# Fitting an antibody to HapK

On the REDY-like protein HapK, the antibody Fv studied here covers a hydrophobic patch, a neighboring loop and helix rich in charged residues, and a stretch of strand. Every structure and binding outcome below is computed, not measured.

Target sequence: MLRAVYVRTLKEGVTDDEYIDAWMPEGTAREDYPARVTVSHSTVDERSTVTVFEFEGDPEHVLDDLGALVRPDWRDRVGALVEHTDVETIFVETVSYGSVEAPASA

Starting antibody: VH: EVQLQQSGAELVKPGASVKLSCKASGYDFTEYSLHWVKQRPGQGLEWIGLIIPDRDSTYYNEKFKTRATLTVDKSSSTAYMQLSSLTSEDSAVYYCARRSEYTFIPYFAVWGTGTTVTVSS VL: QIVLTQSPALMAASPGEKVTITCSVSSSISIFGLHWYQQKSETSPKPWIYGASNLASGVPIRFSGSGSGTSYSLTISSLEAEDAATYYCQQIFEPPYTFGGGTKLEIK

Here is the predicted structure of the unmutated complex.
């Protein structure tokens, strides 16, 4: 299990849909997306976000695997919506345990 | 072969405007952003801004945002940069550039031929 | 805005010498966003090293790149006359994208 992690501060007024649309390949539905993606907002600063791509892959080929998940010019498109990026790092999961139940819809 | 063909040299007077062109070929023009870069004689490279052709979205270096306007004509696969209120400090070579095919490593893989702008009284 | 500082601004070295050019970045960036270009007189810049360490097409293997975070370098293991040029580092990590001031490399 690999995780590509992005910690970013979005520009004022940018919605999650605008942000996701910046890297999401055209014509791909979210339910058909070949990886699990989460976008989370800081409980302290709503413009501070964490985006995590979870996918199976070989750490030595991670850029090719990620390249298949996003549109070619995603960095420019995302960059137009982002004030700054604090973290761009890829992690290999080495330990996993426990479980959580999905929260009920509000 | 991916190519960026830029318009010819411009000789202009202070206070005028200039519109430079960058004609792209060899790829789907709408899939890649285009960047503009300034280089004054004997000086380094300075990023002006980018345009995303399929949405006409632009991002400018704050230094240029009041005087530079980036546009595209999708039907001709041509990008334009208009620079207004020219001064002698705008005398430079202007490049357009396209990012690489590597989605996560977007270096400027293809550079245009450059357009020399000379501002003289 | 991310500022890139190159050192030295100007240097001269003899053929066969090892040359190292540095690029200091004002805040930590990903190696995926750090690139190097070679520019010779009166020509467009050429991609040289991308993603901190990958050689662009046609670049001789005597060139290498390294670094992470705030400190990056370009190294020529054995200088050749054709390597005389100006080298620029660039960040494409977040807009506004920025270049270093350049390192002009001359042959003694």
């Amino acid at each position: 299990m690999l995780r590509a992690v992005y910690v970013r501060t979005l520009k004022e007024g940018v919605t999650d849909d605008e942000y996701i649309d910046a890297w999401m390949p055209e014509g791909t539905a979210r339910e058909d997306y070949p990886a699990r993606v989460t976008v989370s907002h800081s409980t302290v600063d709503e413009r501070s976000t964490v985006t995590v791509f979870e996918f199976e892959g070989d750490p030595e080929h991670v850029l090719d695997d990620l390249g298949a998940l996003v549109r070619p010019d995603w960095r420019d498109r995302v960059g137009a919506l982002v004030e700054h990026t604090d973290v761009e790092t890829i992690f290999v999961e080495t330990v996993s345990y426990g479980s959580v139940e999905a929260p009920a819809s509000a | 072969e991916v190519q960026l063909q830029q318009s010819g040299a411009e000789l202009v007077k202070p206070g005028a405007s200039v519109k430079l062109s960058c004609k792209a070929s060899g790829y789907d023009f709408t899939e890649y952003s285009l960047h503009w870069v300034k280089q004054r004689p004997g000086q380094g490279l300075e990023w002006i801004g980018l345009i995303i052709p399929d949405r006409d979205s632009t991002y400018y270096n704050e230094k240029f945002k009041t005087r530079a306007t980036l546009t595209v004509d999708k039907s001709s696969s041509t990008a334009y940069m208009q620079l207004s209120s020219l001064t002698s400090e705008d005398s430079a070579v202007y490049y357009c550039a396209r990012r690489s095919e590597y989605t996560f490593i977007p270096y400027f893989a293809v550079w245009g031929t450059g357009t020399t702008v000379t501002v003289s009284s | 805005q991310i500022v890139l500082t190159q050192s030295p601004a100007l240097m001269a070295a003899s053929p066969g010498e090892k040359v190292t050019i540095t690029c200091s970045v004002s805040s930590s960036i990903s190696i995926f966003g750090l690139h190097w270009y070679q520019q010779k007189s009166e020509t467009s810049p050429k991609p040289w090293i991308y993603g901190a360490s990958n050689l662009a097409s046609g670049v001789p293997i005597r060139f290498s790149g390294s670094g992470s975070g705030t400190s990056y370098s370009l190294t020529i293991s054995s200088l050749e006359a054709e390597d005389a040029a100006t080298y620029y580092c660039q960040q494409i990590f977040e807009p506004p994208y920025t270049f270093g001031g350049g390192t002009k490399l001359e042959i003694k």

H: and L: mark the antibody's heavy and light chains, each numbered sequentially; unprefixed residues belong to HapK. Each trial alters the incumbent, the best design so far.

## The rim and the charged helix

At the start, H:Tyr32 rests on Pro72, H:Arg55 pairs with Asp21, L:Ser30 hydrogen-bonds to Glu88, and L:Glu94 meets His84 and the Thr85 backbone. Is H:Tyr32Arg/H:Arg55Ser/L:Ser30Arg/L:Glu94His an improvement? No, it is a predicted step backward. The model cannot place this variant reliably, so contacts offer no explanation.

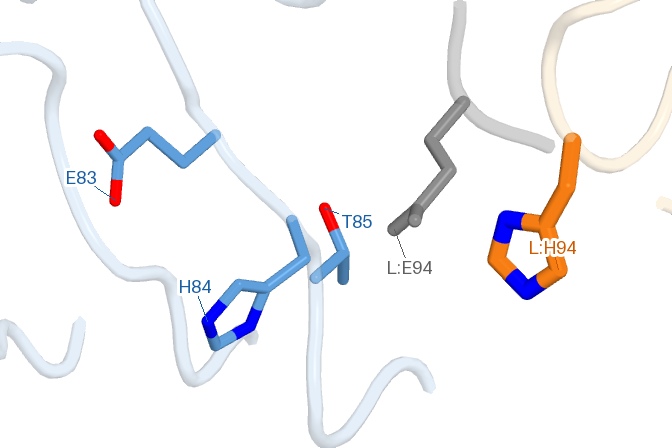
L:Glu94His near Glu83, His84 and Thr85, with the old side chain gray, the new one orange and target residues blue. Here and below, any dashes link polar atoms that lie close in one sampled model; the discussion ignores those that don't recur across predictions.

H:Tyr59 lies against Gly79 and Ala80, and L:Phe93 against Thr85 and Glu88. Would H:Tyr32Trp/H:Arg55Lys/H:Tyr59Ala/L:Phe93Gln, which also revisits the partners of Pro72 and Asp21, strengthen binding? No, it is expected to weaken instead. Again the geometry is too uncertain to single out a substitution.

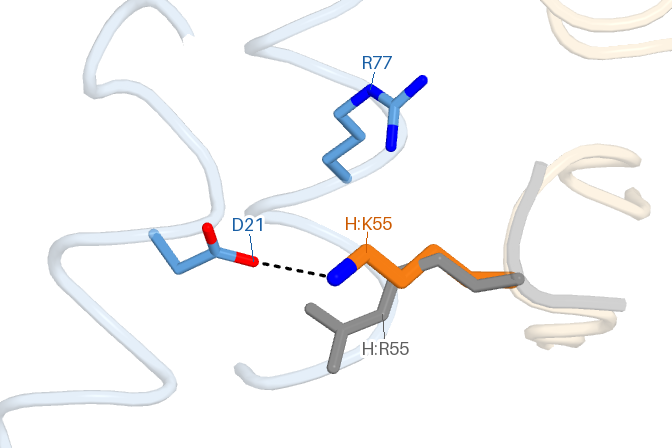
H:Arg55Lys with Asp21 and Arg77.

H:Ile52 touches Arg77, while H:Tyr102 has no steady partner. Should H:Ile52Phe/H:Tyr102Arg bind worse than the incumbent? No, it is predicted to bind far better, and becomes the incumbent. H:Phe52 spreads across Asp73, Asp76 and Arg77, and new hydrogen bonds join the H:Ser33 backbone to Asp73 and H:Tyr59 to Lys11. H:Arg102 makes no lasting contact here, so the broad ring covering the helix is the likelier cause, though neither change is tested alone.

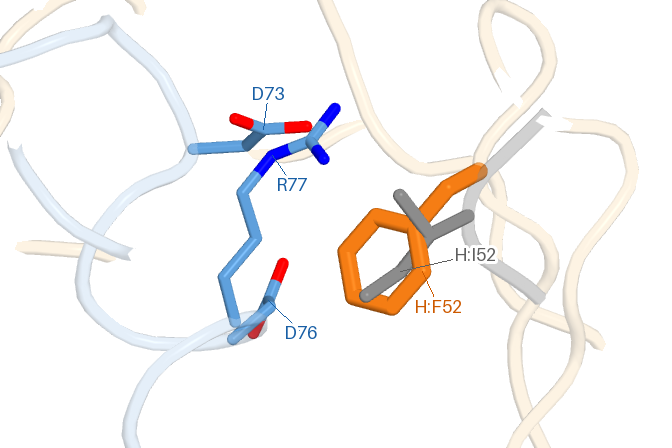
H:Ile52Phe beside Asp73, Asp76 and Arg77.

## The hydrophobic patch and its loop

H:Ser33 hydrogen-bonds to Asp73 and Asp76, and H:Phe104 covers Leu63, Leu66 and Trp74. L:Phe32 meets Leu63, Glu88 and Ile90, while L:Glu94 holds His84 and Thr85. Does H:Ser33Gly/H:Phe104Pro/L:Phe32Trp/L:Glu94Asp improve on the incumbent? No, it is a large predicted step backward. Both light-chain replacements add contacts, but glycine has no hydroxyl for Asp76 and proline misses Trp74. Those losses probably outweigh the additions.

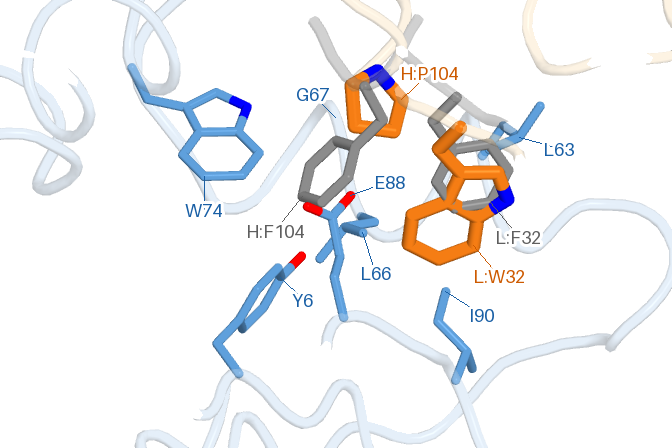
H:Phe104Pro/L:Phe32Trp around Leu63, Leu66, Trp74 and Ile90.

H:Glu31 grazes Pro72 and Asp73, H:Tyr59 engages Lys11 and Ala80, H:Arg102 remains unpaired, and H:Thr103 brushes Gly67 and Trp74. With H:Glu31Asn/H:Tyr59Val/H:Arg102Leu/H:Thr103Met, would binding get stronger? No, modelled binding weakens sharply. Methionine reaches Gly67, Val70 and Pro72 and bonds to Trp74 through its backbone, while valine loses Lys11. These contacts do not readily explain so large a drop.

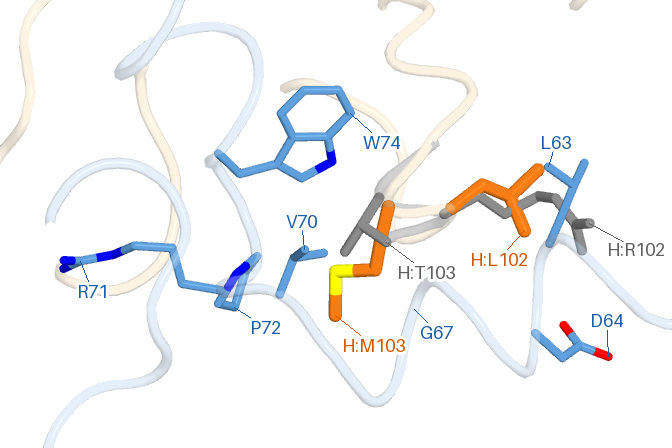
H:Arg102Leu/H:Thr103Met near Asp64, Gly67, Val70 and Pro72.

H:Phe52 spans the charged helix, H:Arg99 touches Asp73 and bonds to the Pro72 backbone, H:Phe104 fills the patch, and L:Phe93 meets Thr85. Should H:Phe52Ile/H:Arg99Phe/H:Phe104Tyr/L:Phe93Leu bind worse? Yes, far worse in the prediction. H:Tyr104 gains hydrogen bonds to Tyr6 and Glu88, but H:Ile52 keeps only Arg77, H:Phe99 shifts to Asp76, and L:Leu93 scarcely reaches the target. Reduced helix coverage plausibly contributes.

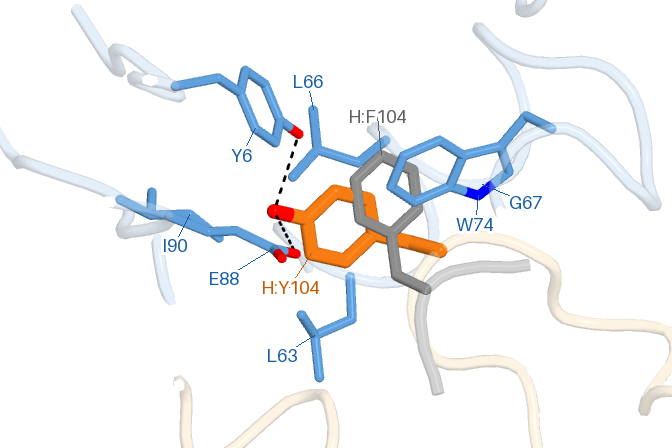
H:Phe104Tyr among Tyr6, Leu63, Leu66, Trp74 and Glu88.

H:Thr103 still skims Gly67 and Trp74, L:Phe32 contacts Leu63, Glu88 and Ile90, and L:Pro95 sits on Gly79. Is H:Thr103Ala/L:Phe32Asn/L:Pro95Leu an improvement? Yes, a predicted improvement, and all three substitutions carry forward. H:Ala103 settles on Pro72 with a backbone hydrogen bond to Trp74, and L:Leu95 extends to Ala80, although L:Asn32 only grazes Leu63. Elsewhere, H:Arg55 pairs with Glu26, H:Arg99 pairs with Asp76, and the L:Phe93 backbone bonds to Arg75. A closer fit along the loop and helix may repay the lost aromatic packing.

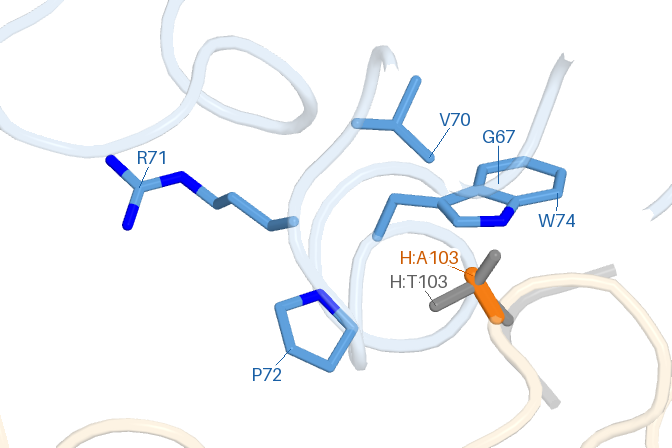
H:Thr103Ala beside Gly67, Pro72 and Trp74.

## Around Asp76 and Arg77

H:Asp54 forms salt bridges with Arg71 and Arg77, as H:Arg55 does with Asp21 and Glu26. H:Ala103 holds Pro72 and Trp74, and L:Leu95 covers Gly79 and Ala80. Would H:Asp54Gly/H:Arg55His/H:Ala103Thr/L:Leu95Trp tighten binding? No, computed binding becomes far weaker. Threonine and tryptophan keep their predecessors' contacts, but these salt bridges vanish and H:Tyr32 leaves Pro72. Removing the carboxylate that balances the target's arginines is a likely cost.

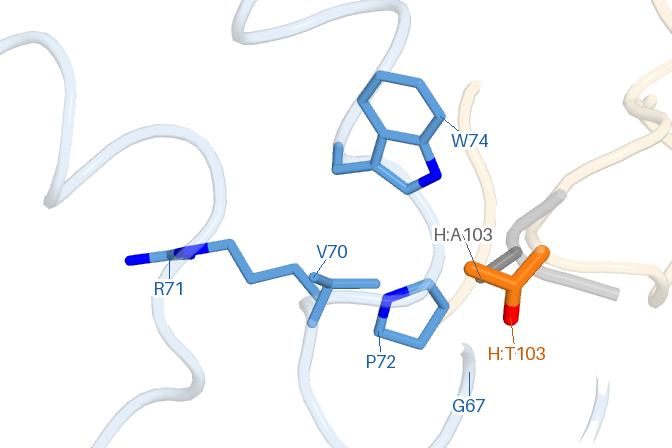
H:Ala103Thr with Gly67, Pro72 and Trp74.

H:Leu50 and L:Tyr97 press against Asp76, the tyrosine also donating a hydrogen bond. H:Tyr32 rests on Pro72, and L:Leu95 on Gly79 and Ala80. Should we expect H:Tyr32His/H:Leu50Ile/L:Leu95Asp/L:Tyr97Val to bind worse? Yes, it is predicted to be much worse. H:Ile50 retains Asp76, but L:Val97 loses it, L:Asp95 gives up Ala80, and H:His32 only skims the loop. Depriving Asp76 of a donor while placing another negative charge nearby probably hurts.

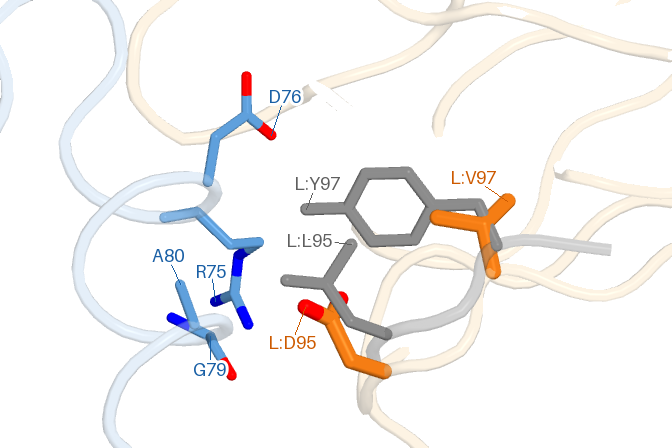
L:Leu95Asp/L:Tyr97Val near Arg75, Asp76, Gly79 and Ala80.

H:Glu31 grazes Pro72 and Asp73, and H:Ile105 touches Leu63. H:Arg55, despite its salt bridges, lies near the positive Arg71 and Arg77, while H:Arg99 engages Pro72, Asp73 and Asp76. Is H:Glu31Asp/H:Arg55Ser/H:Arg99Leu/H:Ile105Tyr an advance? Yes, predicted binding improves, giving a new incumbent. H:Ser55 has no steady contact, H:Leu99 keeps only Asp73, and the other replacements retain their partners. Relief of charge repulsion may outweigh the lost salt bridges, though the trial isolates no substitution.

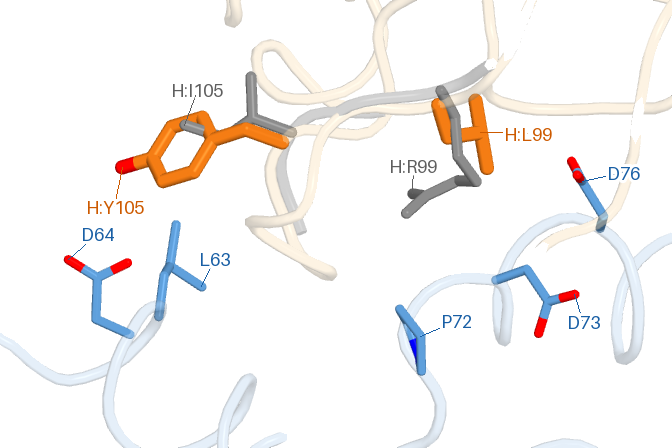
H:Arg99Leu/H:Ile105Tyr with Leu63, Pro72, Asp73 and Asp76.

Now H:Tyr32 contacts Pro72, H:Phe52 covers Asp76 and Arg77, H:Tyr59 meets Ala80, and L:Asn32 brushes Leu63. If the antibody carried H:Tyr32Arg/H:Phe52Leu/H:Tyr59Lys/L:Asn32Gln, would it bind more strongly? No, the prediction is weaker binding. H:Arg32 keeps Pro72 and L:Gln32 reaches Leu63, but H:Leu52 loses Asp76 and H:Lys59 sits close to Lys11. Thinner packing and like-charge repulsion could both contribute.

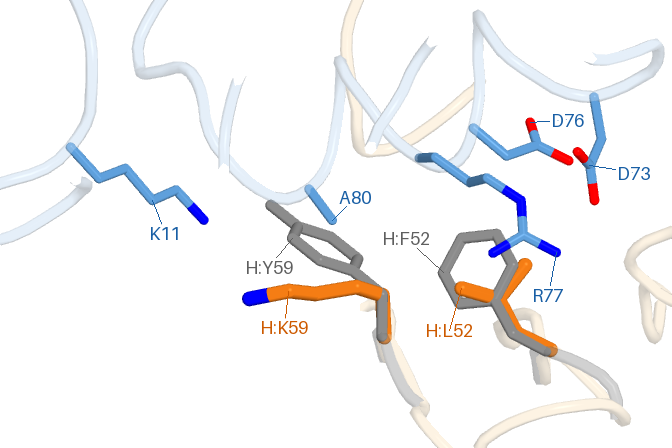
H:Phe52Leu/H:Tyr59Lys near Lys11, Asp76, Arg77 and Ala80.

H:Thr30 just reaches Arg77, H:Leu50 lies against Asp76, and H:Tyr59 against Ala80. Should H:Thr30Val/H:Leu50Phe/H:Tyr59Val bind worse? No, it is modelled as about the same, and the incumbent stays. H:Val30 and H:Phe50 preserve the old contacts while packing on Ala80 loosens, suggesting some tolerance for uncharged replacements here.

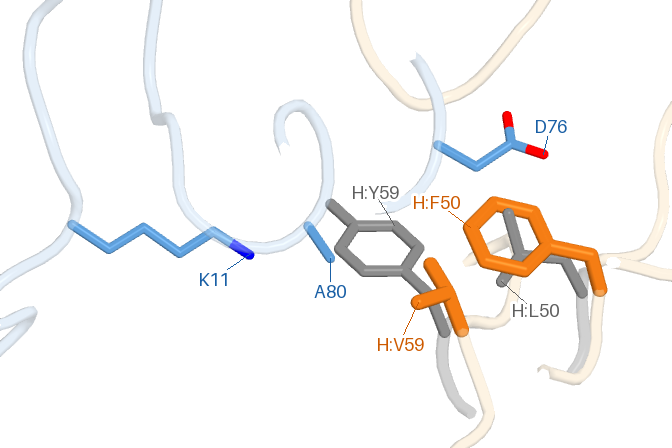
H:Leu50Phe/H:Tyr59Val with Lys11, Asp76 and Ala80.

## From the patch to the strand

H:Phe104 now contacts Leu63, Leu66, Gly67, Val70 and Trp74, while H:Tyr32 rests on Pro72 and L:Ile92 skims Arg75. Does H:Tyr32Lys/H:Phe104Leu/L:Ile92Ser improve matters? No, it is a computed step backward. Lysine and serine keep the old partners, H:Leu104 loses Val70, and the L:Phe93 backbone releases Arg75. This trial alone cannot say which change matters.

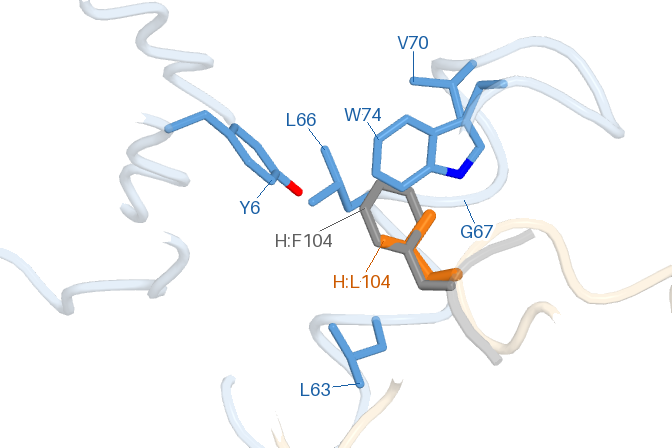
H:Phe104Leu among Leu63, Leu66, Val70 and Trp74.

In the incumbent, H:Arg102 forms a salt bridge with Asp64, beside the patch under H:Phe104. Would H:Arg102Lys/H:Phe104Leu strengthen binding? No, it is expected to stay about the same, so the incumbent remains. Lysine loses Asp64, and leucine again misses Val70 while covering the rest. Leucine thus seems adequate, which points to H:Tyr32Lys or L:Ile92Ser as the previous trial's problem.

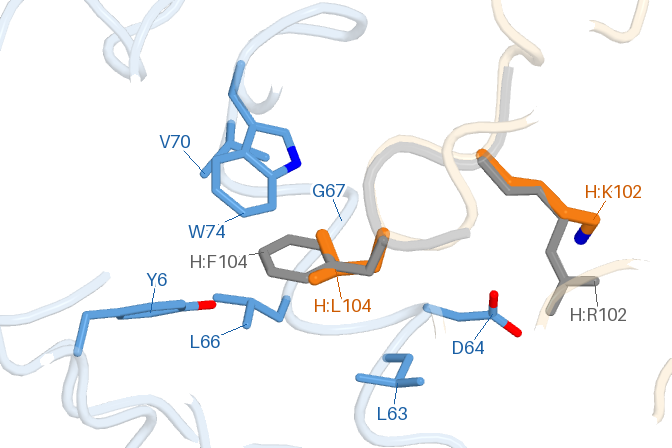
H:Arg102Lys/H:Phe104Leu near Asp64, Leu66, Val70 and Trp74.

H:Thr30 and L:Ser30 lightly touch Arg77 and Glu88 respectively, while L:Phe93 covers Thr85 and Glu88 and bonds to Arg75. Should H:Thr30Pro/L:Ser30Asn/L:Phe93Tyr bind worse? No, predicted binding is on par, and the incumbent is kept. L:Asn30 gains a hydrogen bond to Glu88, while L:Tyr93 keeps Arg75 but loses the strand packing, perhaps an even trade.

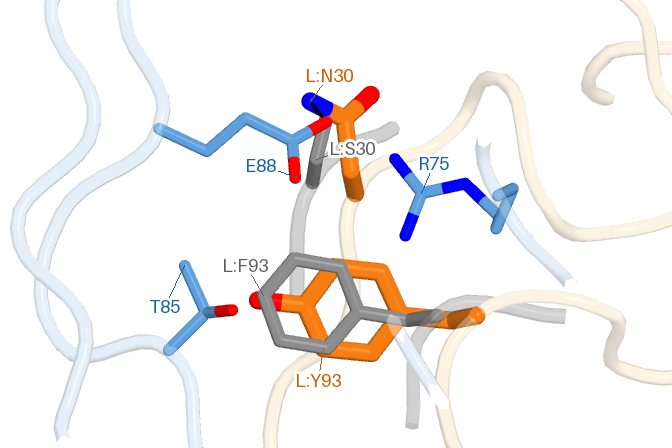
L:Ser30Asn/L:Phe93Tyr with Arg75, Thr85 and Glu88.

## The whole interface

The best design carries H:Glu31Asp/H:Ile52Phe/H:Arg55Ser/H:Arg99Leu/H:Tyr102Arg/H:Thr103Ala/H:Ile105Tyr and L:Phe32Asn/L:Pro95Leu. It is predicted to bind far better than the start, with a confidently modelled interface.

Its sequence: VH: EVQLQQSGAELVKPGASVKLSCKASGYDFTDYSLHWVKQRPGQGLEWIGLIFPDSDSTYYNEKFKTRATLTVDKSSSTAYMQLSSLTSEDSAVYYCARLSERAFYPYFAVWGTGTTVTVSS VL: QIVLTQSPALMAASPGEKVTITCSVSSSISINGLHWYQQKSETSPKPWIYGASNLASGVPIRFSGSGSGTSYSLTISSLEAEDAATYYCQQIFELPYTFGGGTKLEIK

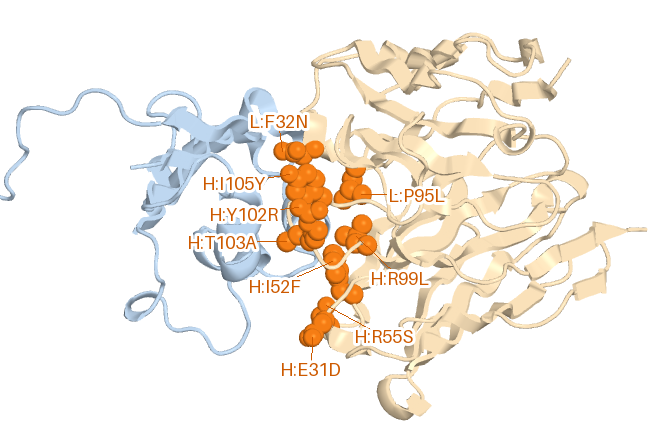
The final complex, with HapK pale blue, the antibody pale orange and side chains that differ from the start as orange spheres.

What does HapK want from a binder? Because substitutions come in groups, each preference is an inference. The predictions favor surrounding Asp76 with hydrogen-bond donors (H:Ser33, H:His35 and L:Tyr97), covering its helix with the aromatic H:Phe52, and offering the acidic H:Asp54 to Arg71 and Arg77. They also favor a sizable hydrophobic residue on the Leu63, Leu66 and Trp74 patch, whether H:Phe104 or leucine. Pro72 appears to suit the ring of H:Tyr32 and the small H:Ala103, while Gly79 and Ala80 suit the nonpolar L:Leu95.

The predictions discourage stripping Asp76 of its donors, putting proline on the patch, and placing positive charges near Lys11, Arg71 or Arg77. They favor preserving the central fit over collecting extra contacts at its edges.